Engineer: How does a small helical binder satisfy a site that mixes aromatic and methionine side chains on strands with charged groups and flexible loops? The target is a YdhG-like domain-containing protein from the Terrabacteria group.

Target sequence: MEVTSKDIQAFLMTVEDKRKDDVLTLINMGKRLTKKEPKMWGTMVGFGKVHYRYKTGHEGDMFLFGFANRKQALTLYMSYDINQFDELKGLGTYKTGKGCLYIKKLSDINLDVLEKLIVKATNQLKNSDMITVVE

Starting 72-residue minibinder: MTEEEEFAKYFRFYLYLFAEENKKELKKLSDEELRKIARKIVKSDFEGYFDDPDEEFIQEYVEVFMEIVKEL

A model of the two together, with the target as the first chain:
Amino acid sequence: MEVTSKDIQAFLMTVEDKRKDDVLTLINMGKRLTKKEPKMWGTMVGFGKVHYRYKTGHEGDMFLFGFANRKQALTLYMSYDINQFDELKGLGTYKTGKGCLYIKKLSDINLDVLEKLIVKATNQLKNSDMITVVE
Amino acid sequence: MTEEEEFAKYFRFYLYLFAEENKKELKKLSDEELRKIARKIVKSDFEGYFDDPDEEFIQEYVEVFMEIVKEL
């Protein structure tokens, strides 16, 4: 799945006022940390691109780091198991699924810790035998 | 693409990685234990995509997890 910069502008127009600053902060953070421009992956803003191929033969493409503006929270994607990272201890107020990191507002978050978490999680993905960095 | 199709791609990508990294432990578990783990994962990662998934949707993605583990 591929998207363009035009899709990002359309996405930004849909973001409610109370979240616009947080979304722009995440976009700028993703650009700086990945050195890639944001692209839309369905409803998700993604940075970078990896190709995965599992032993089962299942394969596809995915972003390296991404987030979505979901109704309940900003939802960040960077790992298959976000709870493995000690950086969560100093991150602030959040929730986690297995792979998802849910943040209601970035003012609840230590952004320096978030940056360290993103770097560590994305480096883990890059080092997986099943993943090849494409962009 | 629908939100369900998007969730399916997201869920399969991360879940294959999770399952492969925990293969030894997961293969020791009974089907009942695996289904309990799968249900927790689906519900917790689903929270970010949908407001209130019905039981049919949850069970569909539990079966996706079971399929992945069996293929390992």

Analyst: It has to bury greasy surfaces without stranding polar groups. Every structure and outcome here is a computer prediction, not a laboratory measurement.

Engineer: The first trial changes the binder's first helix with K9Y, E20Y and E21H. K9 grazes target M1 and M62, E20 meets M130 and forms a salt bridge with K55, and E21 lies against Y80.

Analyst: Predicted affinity rises, making this the reference. Y9 hydrogen-bonds to target Y52 and the M1 and D61 backbones, Y20 to D129, and H21 to S128. Rings that both cover surface and hydrogen-bond may suit this site, but no single change can take the credit.

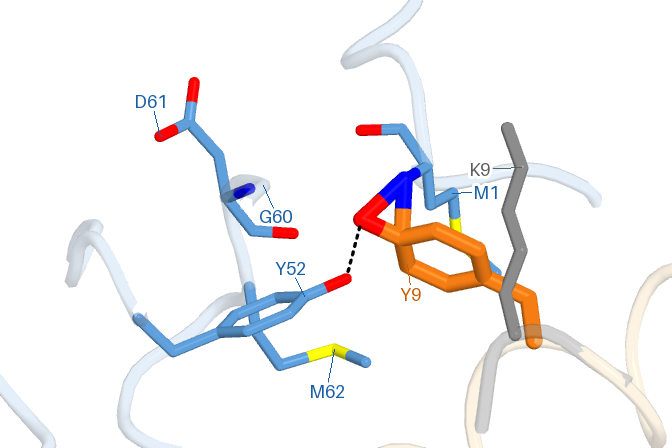
Binder change K9Y near target M1, Y52, D61 and M62, with the old side chain gray, the new one orange and target residues blue. Each close-up shows one of several predicted models, with close polar atoms joined by dashes; the text counts only contacts that most of the models share.

Engineer: What about E47M, in the second helix? E47 pairs with target K95 and touches Y102.

Analyst: Predicted binding holds steady, so E47 stays. Methionine rests against both residues, perhaps offsetting the lost salt bridge with nonpolar contact.

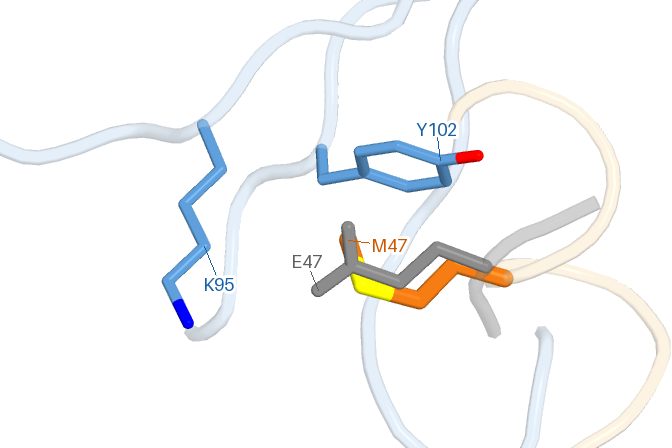
Binder E47M beside target K95 and Y102.

Engineer: Next come E6K, D45N and E71Q. E6 hydrogen-bonds to target T43 and pairs with R70, D45 hydrogen-bonds to the K98 and G99 backbone, and E71, in the third helix, skims T56.

Analyst: Predicted affinity falls sharply, and the reference stands. K6 touches only target G42, N45 keeps just the G99 bond, and Q71 meets T56. Losing the interface carboxylates is the likely cause, though their shares are unclear.

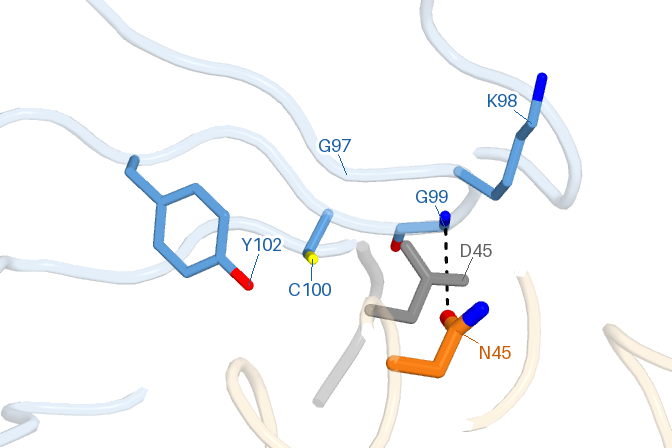
Binder D45N beside target G97, K98, G99 and C100.

Engineer: Suppose Y9K restores the lysine. Y9 contacts target M1, Y52, D61 and M62.

Analyst: Predicted affinity is about the same, and Y9 remains. Lysine retains only the target M1 contact, so the earlier gain probably came from binder Y20, H21 or both.

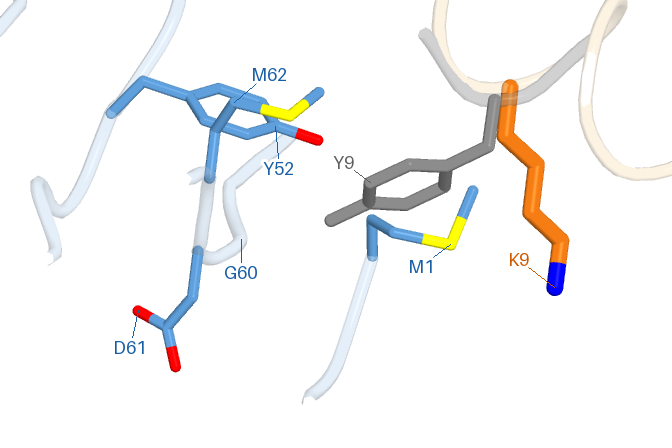
Binder Y9K near target M1, Y52, D61 and M62.

Engineer: And F46S? This second-helix phenylalanine hardly reaches target Y102.

Analyst: Predicted binding is stronger, and S46 joins the reference. Serine is just as peripheral, so the contacts don't explain the gain.

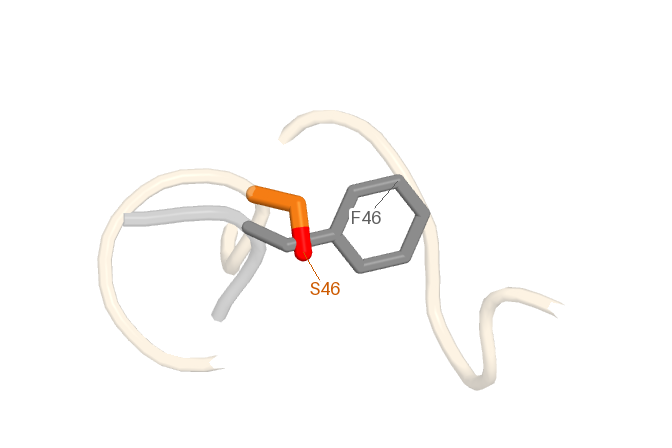
Binder F46S, with no target residue close enough to be drawn.

Engineer: L17A shortens a first-helix side chain lying against target Y80 and M130.

Analyst: Predicted affinity hardly moves, and L17 stays. Alanine still touches both, suggesting that little bulk is needed here.

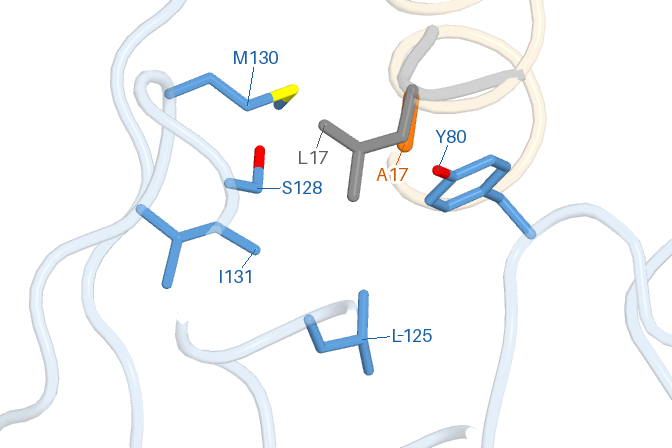
Binder L17A near target Y80 and M130.

Engineer: Now take R12L, L17F and Y20I. R12 has a backbone hydrogen bond with target Y54, L17 meets Y80 and M130, and Y20 hydrogen-bonds to D129.

Analyst: Predicted binding is weaker, so none is kept. F17 reaches further, to target L125 and I131 among others, but L12 makes no lasting contact, I20 loses the D129 bond, and binder H21 leaves target S128. The lost polar contacts may outweigh the added packing.

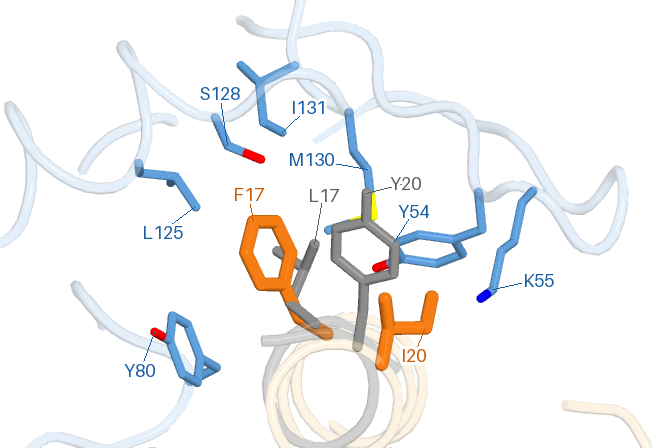
Binder L17F and Y20I among target Y54, Y80, L125, M130 and I131.

Engineer: G48T adds a side chain where the second helix brushes target R70.

Analyst: Predicted binding is essentially unchanged, leaving glycine in place. Threonine touches target R70 and Y102 and hydrogen-bonds to T75. Its poor fit to helical geometry might cancel those gains.

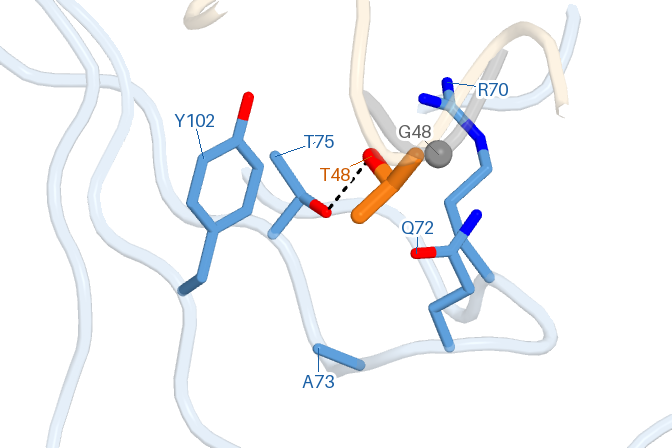
Binder G48T near target R70, T75 and Y102.

Engineer: What does N22Q do? N22, on the first helix, has no consistent target partner.

Analyst: Predicted affinity stays level, and N22 is retained. Glutamine finds no partner either, as might be expected of a similar amide at the edge.

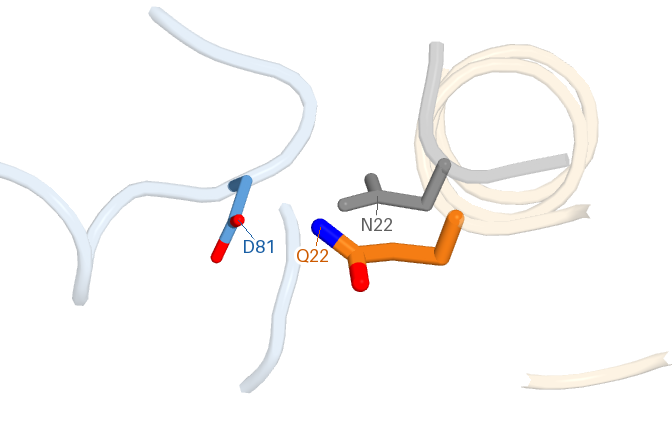
Binder N22Q near target D81.

Engineer: E3L alters the start of that helix, where E3 makes no lasting target contact.

Analyst: Predicted affinity rises, and L3 enters the reference. Leucine only grazes target T43 and R70, while binder Y10 gains contact with G99 and C100, including a hydrogen bond to the G99 backbone. The benefit may be indirect, through how the helix sits.

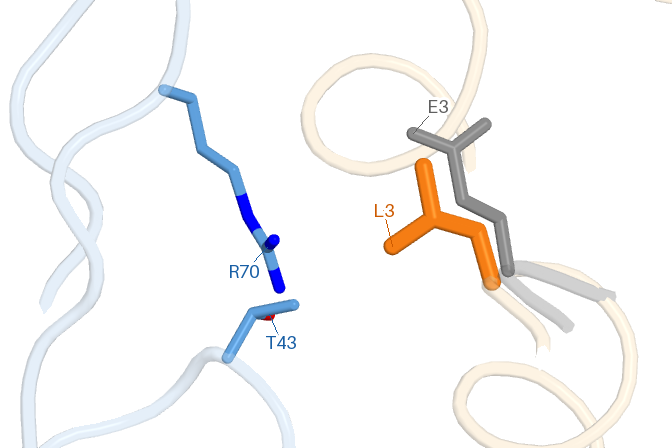
Binder E3L near target T43 and R70.

Engineer: Consider D45W. D45 lies along target G97 and K98, hydrogen-bonding to the K98 and G99 backbone.

Analyst: Predicted binding is much weaker, so D45 stays. Tryptophan touches target Y80 and the loop from K98 to C100, but those hydrogen bonds vanish, and binder Y10 loses its hold on the loop. A compact carboxylate probably suits these backbone amides better than a bulky ring.

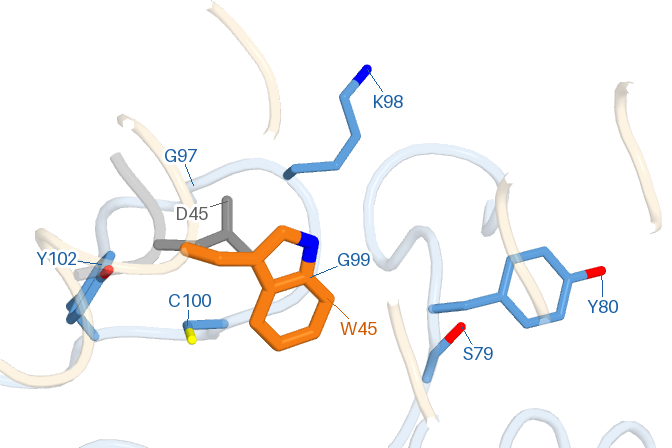
Binder D45W among target Y80, K98, G99 and C100.

Engineer: How about Y14H? This first-helix tyrosine nestles against target Y77, S79 and G99.

Analyst: Predicted affinity falls, and the reference keeps Y14. Histidine trades those contacts for target Y80. The smaller, more polar ring probably fills the space less well.

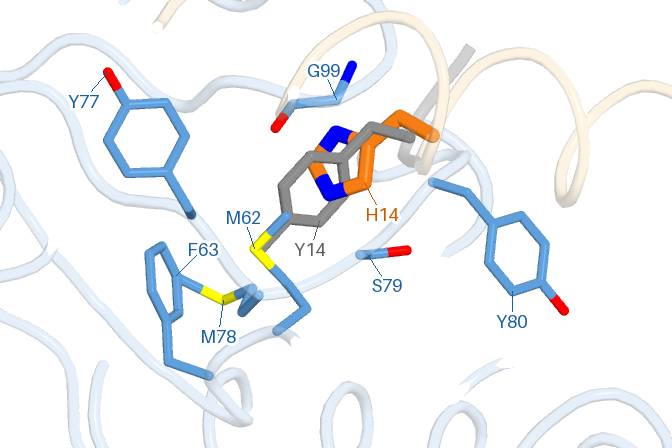
Binder Y14H near target Y77, S79, Y80 and G99.

Engineer: Another trial combines L17E, I41V and E47D. L17 now sits against target Y54 and Y80, I41 touches K98 from the second helix, and E47 pairs with K95.

Analyst: There is a large fall in predicted affinity, and all three are dropped. E17 hydrogen-bonds to target Y54 and S128, V41 still meets K98, and D47 loses the salt bridge. Since E47M gave up that bridge harmlessly, burying charge at binder position 17 is a plausible but unisolated cause.

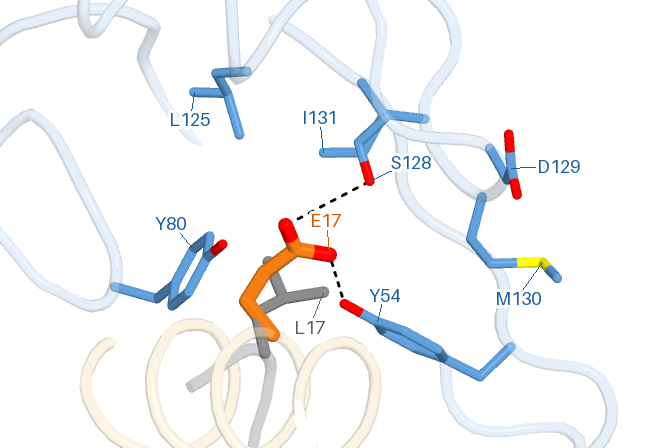
Binder L17E among target Y54, Y80, S128 and M130.

Engineer: What of E6L, D45N and Y49L together? E6 engages target T43 and R70, D45 the K98 and G99 backbone, and Y49 leans on R70.

Analyst: Predicted binding is far weaker, and the reference stands. L6 touches target M1, W41 and G42 without polar bonds, and N45 again bonds only to G99. L49 meets target Y77 and makes a backbone hydrogen bond with R70. The same acids are missing as before, so D45N's own effect remains unknown.

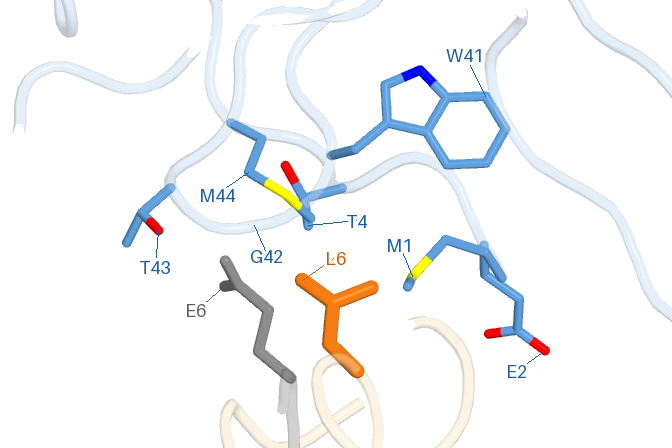
Binder E6L near target W41, G42, T43 and M44.

Engineer: And E6A alone? E6 touches target M1 and M44, hydrogen-bonds to T43's side chain and backbone, and forms the R70 salt bridge.

Analyst: Predicted affinity falls steeply, so E6 stays. Alanine scarcely reaches target T43 and M44. The glutamate's polar network appears central, which also fits both trials where lysine or leucine replaced it.

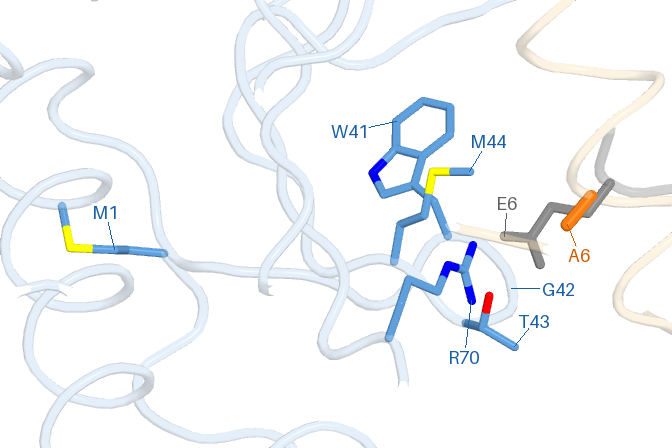
Binder E6A near target T43, M44 and R70.

Engineer: Take Y16D, L17F and H21V, on the first helix. Y16 touches target Y54, H21 touches Y80, and L17 touches both.

Analyst: Weaker binding is predicted, and none carries forward. D16 and V21 keep their neighbors and F17 again spreads toward target L125 and I131, but binder Y20 loses target D129. Phenylalanine may crowd this region, although it never appears as a lone change.

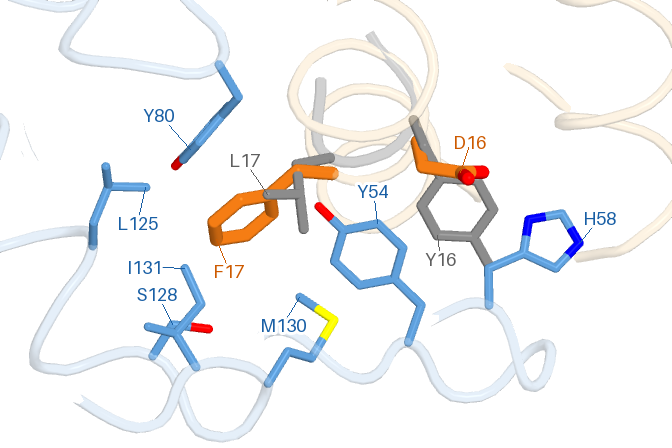
Binder L17F and Y16D near target Y54, Y80, L125 and I131.

Engineer: F18Y adds a hydroxyl to a first-helix ring touching target Y80, D81 and K98.

Analyst: Predicted affinity is much the same, and F18 remains. Tyrosine keeps those contacts without a new hydrogen bond, so the ring seems to do the work.

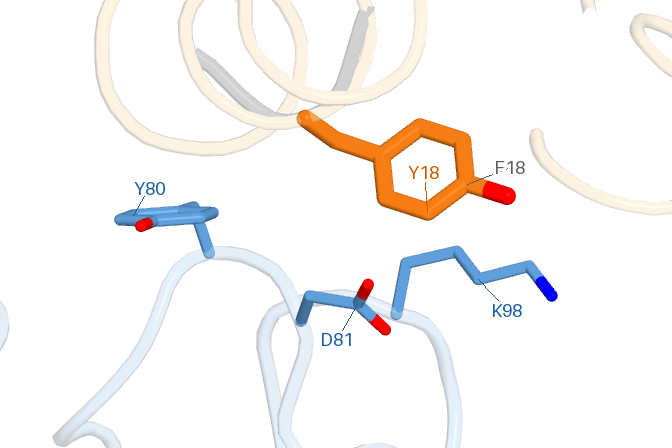
Binder F18Y beside target Y80, D81 and K98.

Engineer: Which design comes out best overall?

Analyst: The one carrying E3L, K9Y, E20Y, E21H and F46S. Its predicted binding is far stronger than the start's, and its modelled interface is confident.

Final sequence: MTLEEEFAYYFRFYLYLFAYHNKKELKKLSDEELRKIARKIVKSDSEGYFDDPDEEFIQEYVEVFMEIVKEL

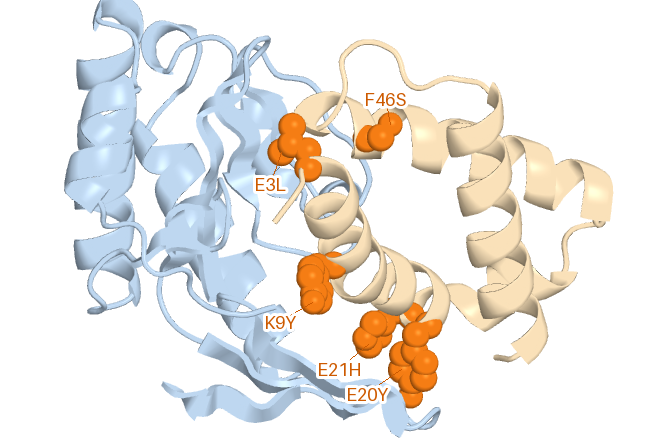
The whole final complex, with the target pale blue, the binder pale orange and side chains that differ from the start as orange spheres.

Engineer: So what does this target want from a binder?

Analyst: The predictions favor glutamate at binder position 6, facing target T43 and R70, and aspartate at 45, facing the K98 and G99 backbone. They also favor tyrosine at 14, against target Y77 and S79. Binder Y10 and F13 add aromatic packing, though neither is varied. Binder Y20 and H21 look helpful as a pair, as do L3 and S46 individually, for less clear reasons.

Binder position 17 accepts leucine or alanine, and 18 either phenylalanine or tyrosine, while 9, 22, 47 and 48 show some tolerance. The predictions argue against removing the acid at 6, putting bulk at 45 or shrinking the ring at 14, and more tentatively against charge or a large ring at 17. Extra contacts alone do not ensure stronger predicted binding.